# Supplementary Note: Stepwise edits to an antibody Fv against an Actinomadura RAMA domain-containing protein

## The starting interface

The target was a RAMA domain-containing protein from Actinomadura, possibly one domain of it. Its partner was an antibody Fv, made of a heavy variable domain (VH) and a light variable domain (VL). Structures and binding outcomes alike were computed estimates of interface quality, with no experiment behind them.

Target sequence: MIGFGDDPNSVLRRLAGLNATVSPRVGNRVEDQPNEHKDGKLLPLIEAGRLRAGDMLIWRRPRKKETYRATVTERGCIRLEDGEVFTDPSPAAAKLAGQQTNGWDAWKFDGTKLNDLK

Starting design, VH then VL: VH: EVQLVESGGGLVQPGGSLRLSCAASGFTITSYLMHWVRQAPGKGLEWVAYISARDDETDYADSVKGRFTISADTSKNTAYLQMNSLRAEDTAVYYCARSKDDDDDDDPFYLDYWGQGTLVTVSS VL: DIQMTQSPSSLSASVGDRVTITCRASQDIIRFLAWYQQKPGKAPKLLIYSASSLQSGVPSRFSGSGSGTDFTLTISSLQPEDFATYYCQQYWSLPVTFGQGTKVEIK

In silico complex, binder last:
Amino acid sequence: MIGFGDDPNSVLRRLAGLNATVSPRVGNRVEDQPNEHKDGKLLPLIEAGRLRAGDMLIWRRPRKKETYRATVTERGCIRLEDGEVFTDPSPAAAKLAGQQTNGWDAWKFDGTKLNDLK
Amino acid sequence: EVQLVESGGGLVQPGGSLRLSCAASGFTITSYLMHWVRQAPGKGLEWVAYISARDDETDYADSVKGRFTISADTSKNTAYLQMNSLRAEDTAVYYCARSKDDDDDDDPFYLDYWGQGTLVTVSS
Amino acid sequence: DIQMTQSPSSLSASVGDRVTITCRASQDIIRFLAWYQQKPGKAPKLLIYSASSLQSGVPSRFSGSGSGTDFTLTISSLQPEDFATYYCQQYWSLPVTFGQGTKVEIK
């Protein structure tokens, strides 16, 4: 499992209080992304060789003067720059725009809409 | 057949005004972004402005902001460029052009059809 | 603003030659690049969009390549009607901007 700045409760590195009440800091707290382990809607594209885990998705909005970036996870989810993981491109886009948004048309890989990779 | 026909160019003194028209046929301007692009004699191309005729959203190059106004009349399928406080450096052929309106989110701002242009000469 | 720099400024070539024109963006524009042809006294005409996609009706001797900051327009076998000035244009962000142009002269 995780090597974090402080292991959970592991205490051997401290003489006193080994395994005592010390709650480790690093580990699973900040990085808990429940959707990371779910099959995302992009998984079929990964399986078809149209995307790879780690690929960058870009949604540029030149008329709004905004550009958003995200990455494809190993199970076909989309991870936003703040670390939040979505199983579906559309809710990810909607969060950024603050309104209902078709993420399959918004997010692009290398200039191609996700909807056109299907 | 898509056509864009510019008119209204001519000779004008510095500080004067001129209104250009771009009559579109073969498509409805509400489905596209309408642009003006200019080319000074012997020089390259400079984008000037666009309008979404659907919602009247506009933007301008810094060189013309505050002096030029782009507008559209959907009932006439025509875009306009009102040019005020003209300067010698505004001398150019003015082209009307269009790009697809892919909603507000991701516009492919390449210009697939152009008019033949109208010459504006600003000279004292 | 994104500056687009074309090279060369002009060139002379014979009918049948392979001609290559380059365009460099001042920042990463991925593939948001178009190429235009302009003949003297005429409006520009779209040749290529998305760096490499050929516009309908454009002869297949024209092709585009590149991504990021470096882009190329290639004419595989120059024809007499290809005498023109060629412009690249980025559309990654507003204002859209053009290269200064490359004049191609037929010997």

Residues were numbered sequentially along each chain, not by an antibody scheme. The Fv sat on a strongly basic patch of the target, built around Arg60, Arg61, Arg63, Lys65 and Lys108. VH faced it with a run of seven aspartates in CDR-H3, Asp101 to Asp107, and with acidic residues in CDR-H2. Leu33 and Tyr50 of VH packed on target Arg63, while VH Phe109 covered target Pro62 and Arg63. VL added a more hydrophobic edge: Ile30, Phe32, Trp92 and Leu94 lay near target Ile58, Arg60, Pro62 and Thr67. This design was the first baseline. Each step below was compared with the baseline of the moment, which changed only when a step improved on it.

## The VH surface over Arg63 and the CDR-H3 aspartates

The first step made the edits L33M/D106L in VH. The pair was predicted to weaken binding greatly, and the baseline stayed. Asp106 had formed salt bridges with target Arg60 and Lys108, and Leu33 had packed on target Arg63. The variant gave no reliable pose, so its new contacts are unknown. Leucine carries no charge, which probably cost the pairing with the two basic residues.

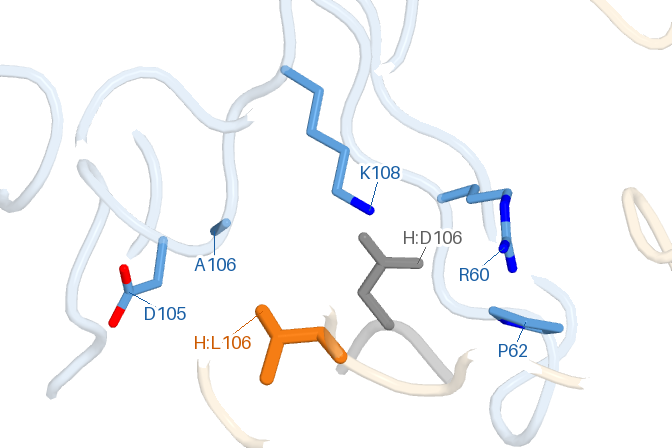
VH D106L near target Arg60, Pro62, Asp105, Ala106 and Lys108, with the variant laid onto the earlier pose; old side chain gray, new one orange, target residues blue. Each close-up shows one of several predicted models, with close polar atoms joined by dashes; a bond that most other predictions lack is treated as absent in the text.

The next step combined Y50E/D105E in VH. It underperformed the baseline in silico and was not kept. Tyr50 had packed on target Arg63, and Asp105 had paired with target Arg61. Where the new side chains settled could not be modelled reliably. Glu105 kept the negative charge, so charge alone does not explain the result; losing the Tyr50 aromatic ring may have contributed.

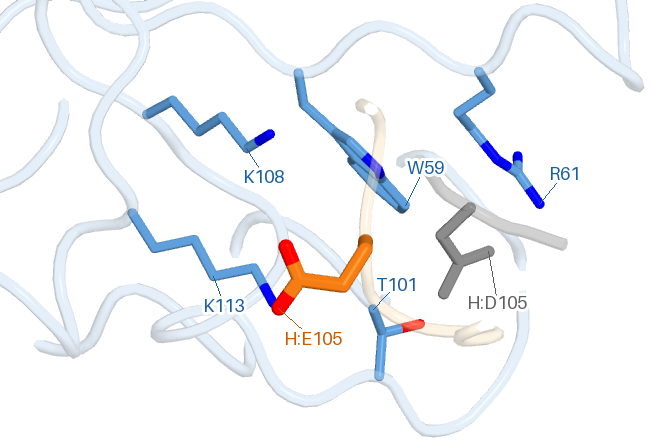
VH D105E near target Trp59, Arg61, Thr101, Lys108 and Lys113, with the variant laid onto the earlier pose.

Step three tested S52K/D106G in VH. The modelled interface deteriorated, leaving the baseline in place. Ser52 had made only slight contact with target Arg63, whereas Asp106 had bridged to target Arg60 and Lys108. No dependable pose showed the replacements. A plausible reason is charge: the pair added a positive side chain near an arginine and removed a negative one.

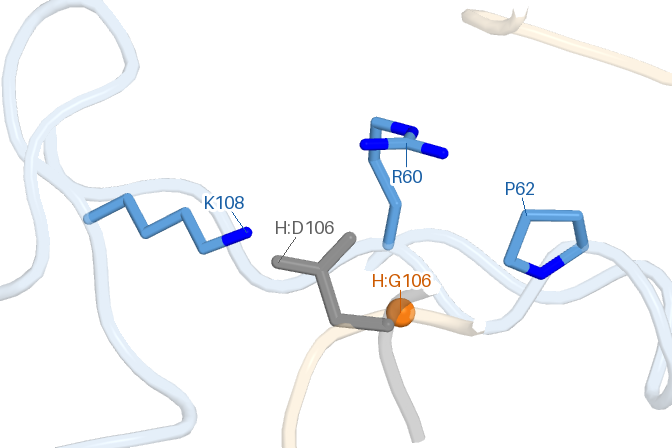
VH D106G near target Arg60, Pro62 and Lys108.

Two neighboring aspartates were then replaced by aromatics, as D105Y/D106W in VH. This was predicted to diminish binding, so the baseline was unchanged. Before the edits, Asp105 paired with target Arg61 and Asp106 with target Arg60 and Lys108. The new rings had no trustworthy placement, but both lacked the charge that had supported those salt bridges, a likely part of the loss.

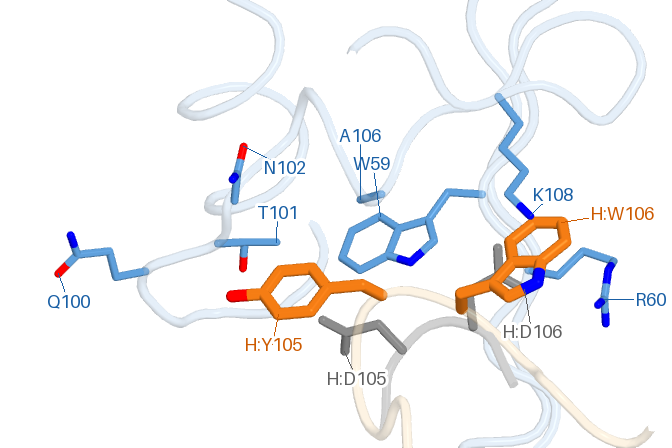
VH D105Y/D106W near target Trp59, Arg60, Gln100, Thr101, Asn102, Ala106 and Lys108.

The fifth step, L33W/D103Y in VH, was predicted to be very harmful and was set aside. Leu33 had packed on target Arg63; Asp103 had held no steady target contact. The variant's pose was too uncertain to read. The much larger tryptophan may not have fitted where leucine sat, though the paired edit leaves this open.

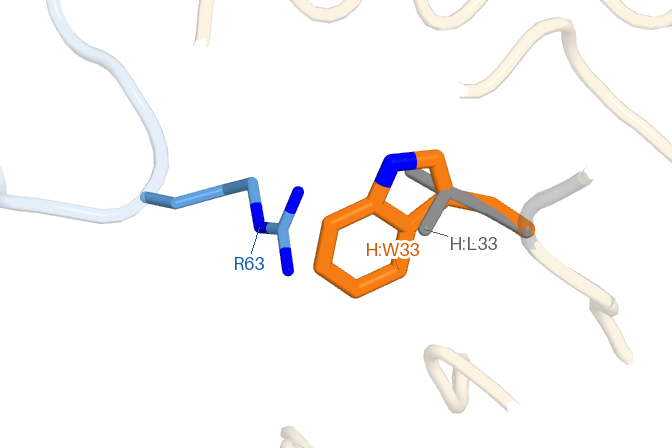
VH L33W near target Arg63, with the variant laid onto the earlier pose.

## The base of CDR-H3 beside Arg63

A step spanning both chains made D101E in VH and V96L in VL. It was predicted to strengthen binding and became the new baseline. Asp101 had formed a salt bridge with target Arg63; Glu101 kept it and also packed on that arginine, perhaps because its side chain is longer. Position 96 of VL had no steady target contact before or after. Elsewhere, VH Glu57 gained a salt bridge with target Lys64 and VH Asp104 reached target Trp59, while VH Asp102 lost its bridge to target Lys113.

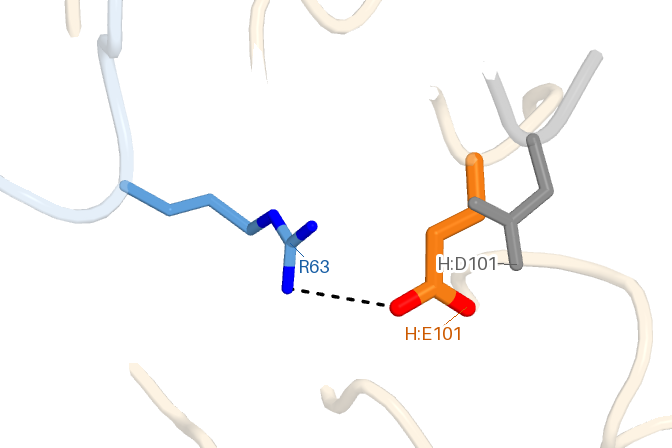
VH D101E near target Arg63.

From this baseline, the VH edits E101R/D107S were tried. They were predicted to weaken binding greatly, and were dropped. Glu101 had packed on and paired with target Arg63. Asp107 had also paired with and packed on Arg63, while its backbone hydrogen-bonded to target Arg60. No firm pose was available for the variant. Placing an arginine beside Arg63 while removing a second acid probably turned attraction into repulsion.

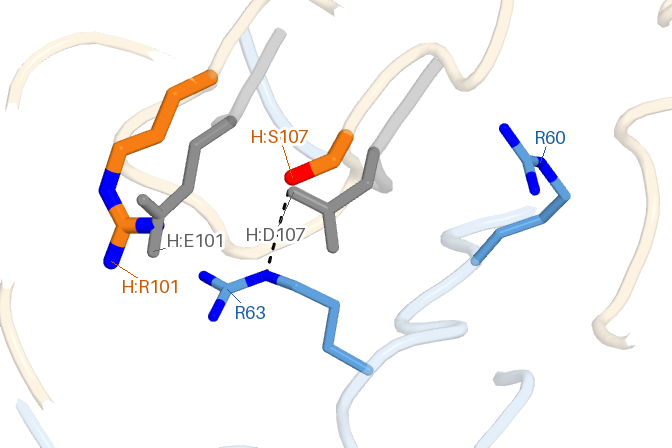
VH E101R/D107S near target Arg60 and Arg63.

## The CDR-H2 and VL edge

Next came D55E in VH with W92Q in VL. The pair underperformed in silico, and the baseline held. Asp55 had bridged to target Arg63, but Glu55 only grazed it. Trp92 had packed on target Ile58, Arg60 and Thr67; Gln92 kept the backbone hydrogen bond to Arg60 and some packing there, and gained a hydrogen bond to Thr67. The smaller, non-aromatic side chain probably covered less of the surface.

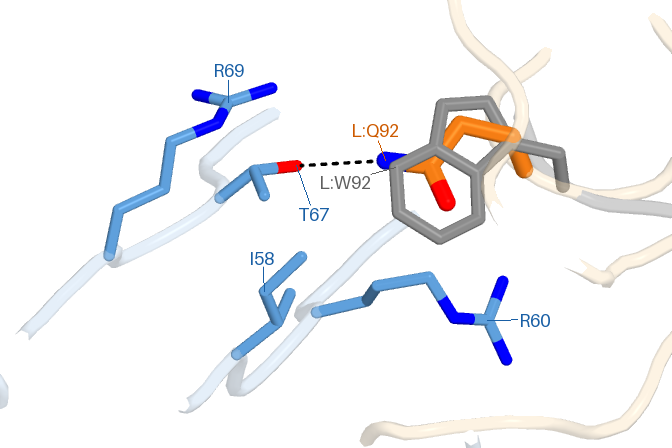
VL W92Q near target Ile58, Arg60, Thr67 and Arg69.

The following step joined F109L in VH to I30M in VL. The modelled interface improved, and the pair became the baseline. Phe109 had packed on target Pro62 and Arg63; Leu109 packed on Pro62 alone. VL residue 30 went from a glancing contact to packing on target Ile58, perhaps because methionine is long and flexible. VH Asp105 gained a salt bridge with target Lys64 and VL Leu94 packed on Arg63, although VH Asp55 lost its bridge to that arginine. The two edits' shares cannot be separated.

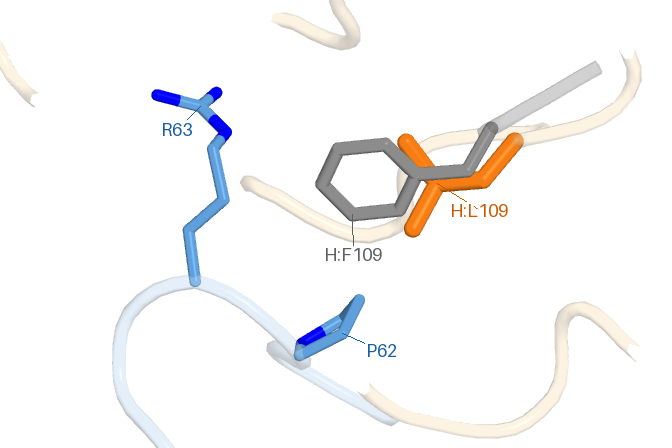
VH F109L near target Pro62 and Arg63.

Two VL edits came next, W92Y/L94E. Together they were predicted to diminish binding severely and were not carried forward. Tyr92 still packed on target Arg60 and formed a hydrogen bond to Thr67, where tryptophan had packed. Glu94 still packed on target Arg63 and gained a backbone hydrogen bond with Pro62. Farther away, VH Asp59 lost its salt bridge with target Lys65. These local contacts look reasonable, so they do not explain so large a drop.

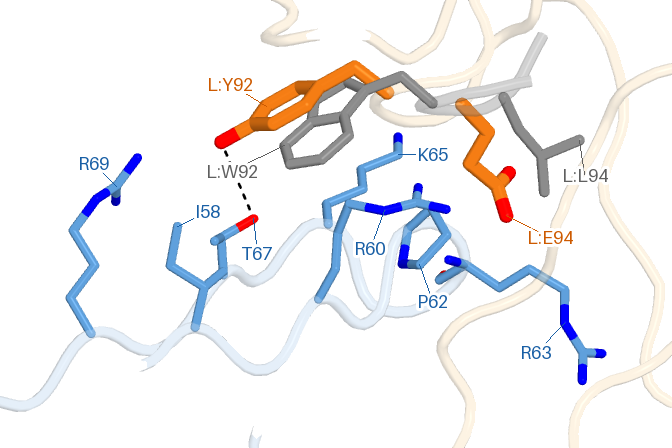
VL W92Y/L94E near target Ile58, Arg60, Pro62, Arg63, Lys65, Thr67 and Arg69.

Another cross-chain step made E57K in VH and W92I in VL. It was predicted to be strongly harmful, and the baseline remained. Glu57 had packed on target Arg63 and paired with both Arg63 and Lys64; Lys57 merely brushed Arg63, as expected between like charges. Ile92 lost the backbone hydrogen bond to target Arg60 and kept only faint contacts there. VH Asp105 also lost its bridge to Arg63.

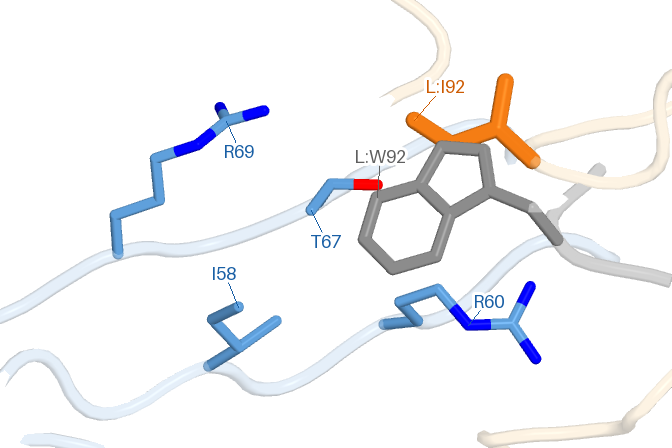
VL W92I near target Ile58, Arg60, Thr67 and Arg69.

D105P in VH was then paired with L94V in VL. This step was predicted to weaken binding and was rejected. Asp105 had bridged to target Arg61, Arg63 and Lys64. Pro105 instead packed on target Trp59, Thr101, Asp105 and Ala106, with a backbone hydrogen bond to Trp59. Val94 moved from Arg63 to Pro62. The new packing probably did not repay the three lost charge pairs.

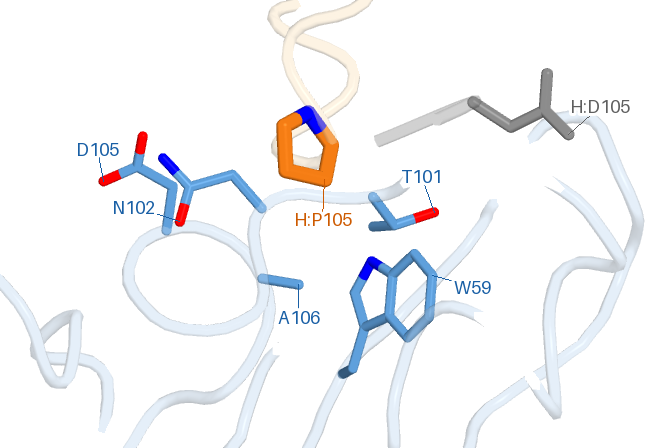
VH D105P near target Trp59, Thr101, Asn102, Asp105 and Ala106, with the old binder laid onto the new pose.

The edit D55E in VH returned, now alongside F32L in VL. The combination outperformed the baseline in silico and replaced it. Residue 55 only skimmed target Arg63 with either acid, and VL residue 32 packed on target Arg60 as phenylalanine or leucine. The listed contacts therefore do not explain the gain.

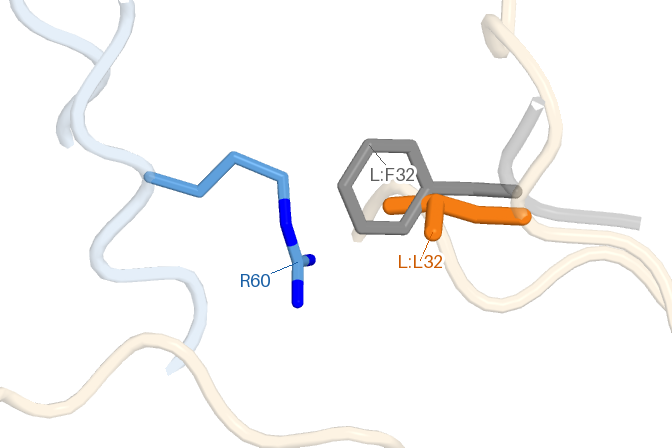
VL F32L near target Arg60.

## The CDR-H3 tip at Arg60 and Lys108

Attention returned to CDR-H3 with D106W/D107E in VH. Binding was predicted to be greatly weakened, and the baseline stood. Asp106 had bridged to target Arg60 and Lys108; Trp106 packed on both and on Trp59, but without the charge pairs. Glu107, though still acidic, packed on target Pro62 and lost its predecessor's contacts with Arg60 and Arg63. Lost salt bridges are the likeliest cause.

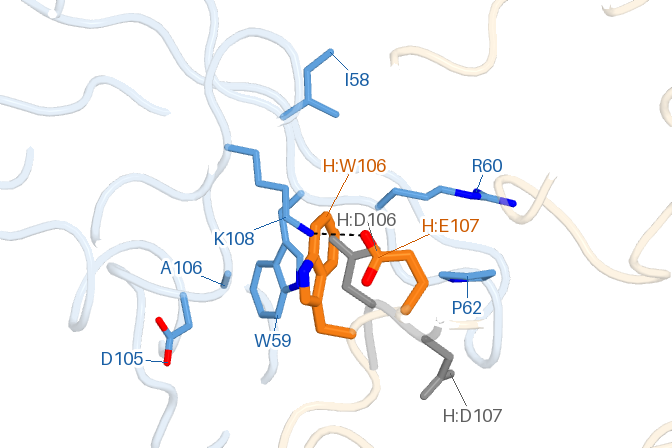
VH D106W/D107E near target Ile58, Trp59, Arg60, Pro62, Asp105, Ala106 and Lys108.

D105Y/D106W in VH was tried again on the updated baseline. The modelled interface deteriorated sharply, and the pair was discarded. This time the pose could be read, and it had shifted. Tyr105 packed on target Trp59, Thr101, Asn102, Asp105 and Ala106, while Trp106 spread over Ile58, Trp59, Arg60, Ala106 and Lys108. Broad aromatic contact apparently did not make up for losing both aspartates' salt bridges.

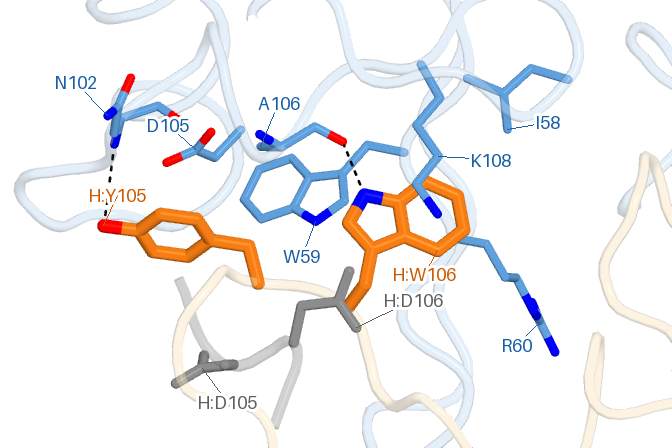
VH D105Y/D106W near target Ile58, Trp59, Arg60, Asn102, Asp105, Ala106 and Lys108.

A further step combined D106W in VH with L32Q in VL. It was predicted to be harmful, so the baseline was retained. The pose shifted again: Trp106 only grazed target Arg60 and Pro62, and Gln32 left Arg60 for a faint touch on Lys108. Both sites lost real contact, consistent with a missing charge at one and a more polar side chain at the other.

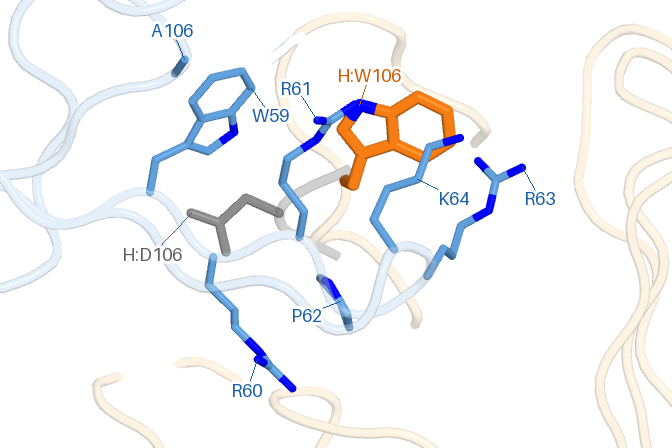
VH D106W near target Trp59, Arg60, Arg61, Pro62, Arg63, Lys64 and Ala106.

## The resulting complex and what the target favors

The best design was the baseline set by D55E/F32L. It carried D55E, D101E and F109L in VH, and I30M, F32L and V96L in VL, and was predicted to bind far more strongly than the starting design.

Final design, VH then VL: VH: EVQLVESGGGLVQPGGSLRLSCAASGFTITSYLMHWVRQAPGKGLEWVAYISAREDETDYADSVKGRFTISADTSKNTAYLQMNSLRAEDTAVYYCARSKEDDDDDDPLYLDYWGQGTLVTVSS VL: DIQMTQSPSSLSASVGDRVTITCRASQDIMRLLAWYQQKPGKAPKLLIYSASSLQSGVPSRFSGSGSGTDFTLTISSLQPEDFATYYCQQYWSLPLTFGQGTKVEIK

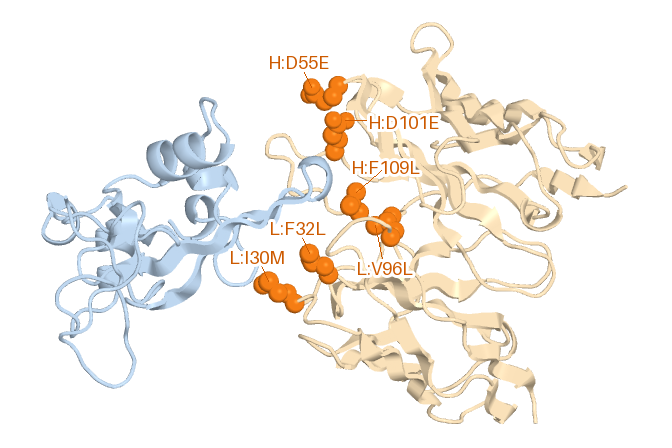
The whole final complex, target pale blue and binder pale orange, with the side chains that differ from the start shown as orange spheres.

The predictions favor a binder that meets this basic patch with well-placed acids. In VH, Asp105, Asp106 and Asp107 paired with target Arg60, Arg61, Arg63, Lys64 and Lys108, and every step that altered any of them was predicted to do worse. Even glutamate at 105 or 107 did not help, which hints that placement matters as well as charge, though each was tested with a partner edit. Glutamate suited VH position 101 and should probably stay at 57; the steps that put a basic residue at either site were predicted to be very harmful.

Around the acids, modest hydrophobic side chains appear to serve best: leucine at VH 33 and 109 and at VL 32 and 94, with methionine at VL 30. Tryptophan at VL 92 is worth keeping, since glutamine, tyrosine and isoleucine all appeared in losing pairs. VH position 55 looks tolerant, as D55E appeared in both a losing and a winning pair. Best avoided are added positive charge facing Arg63 and aromatic replacements for the CDR-H3 aspartates, whose wider packing never offset the lost salt bridges in the models. Because every step changed two residues, these preferences belong to combinations first and to single positions only tentatively.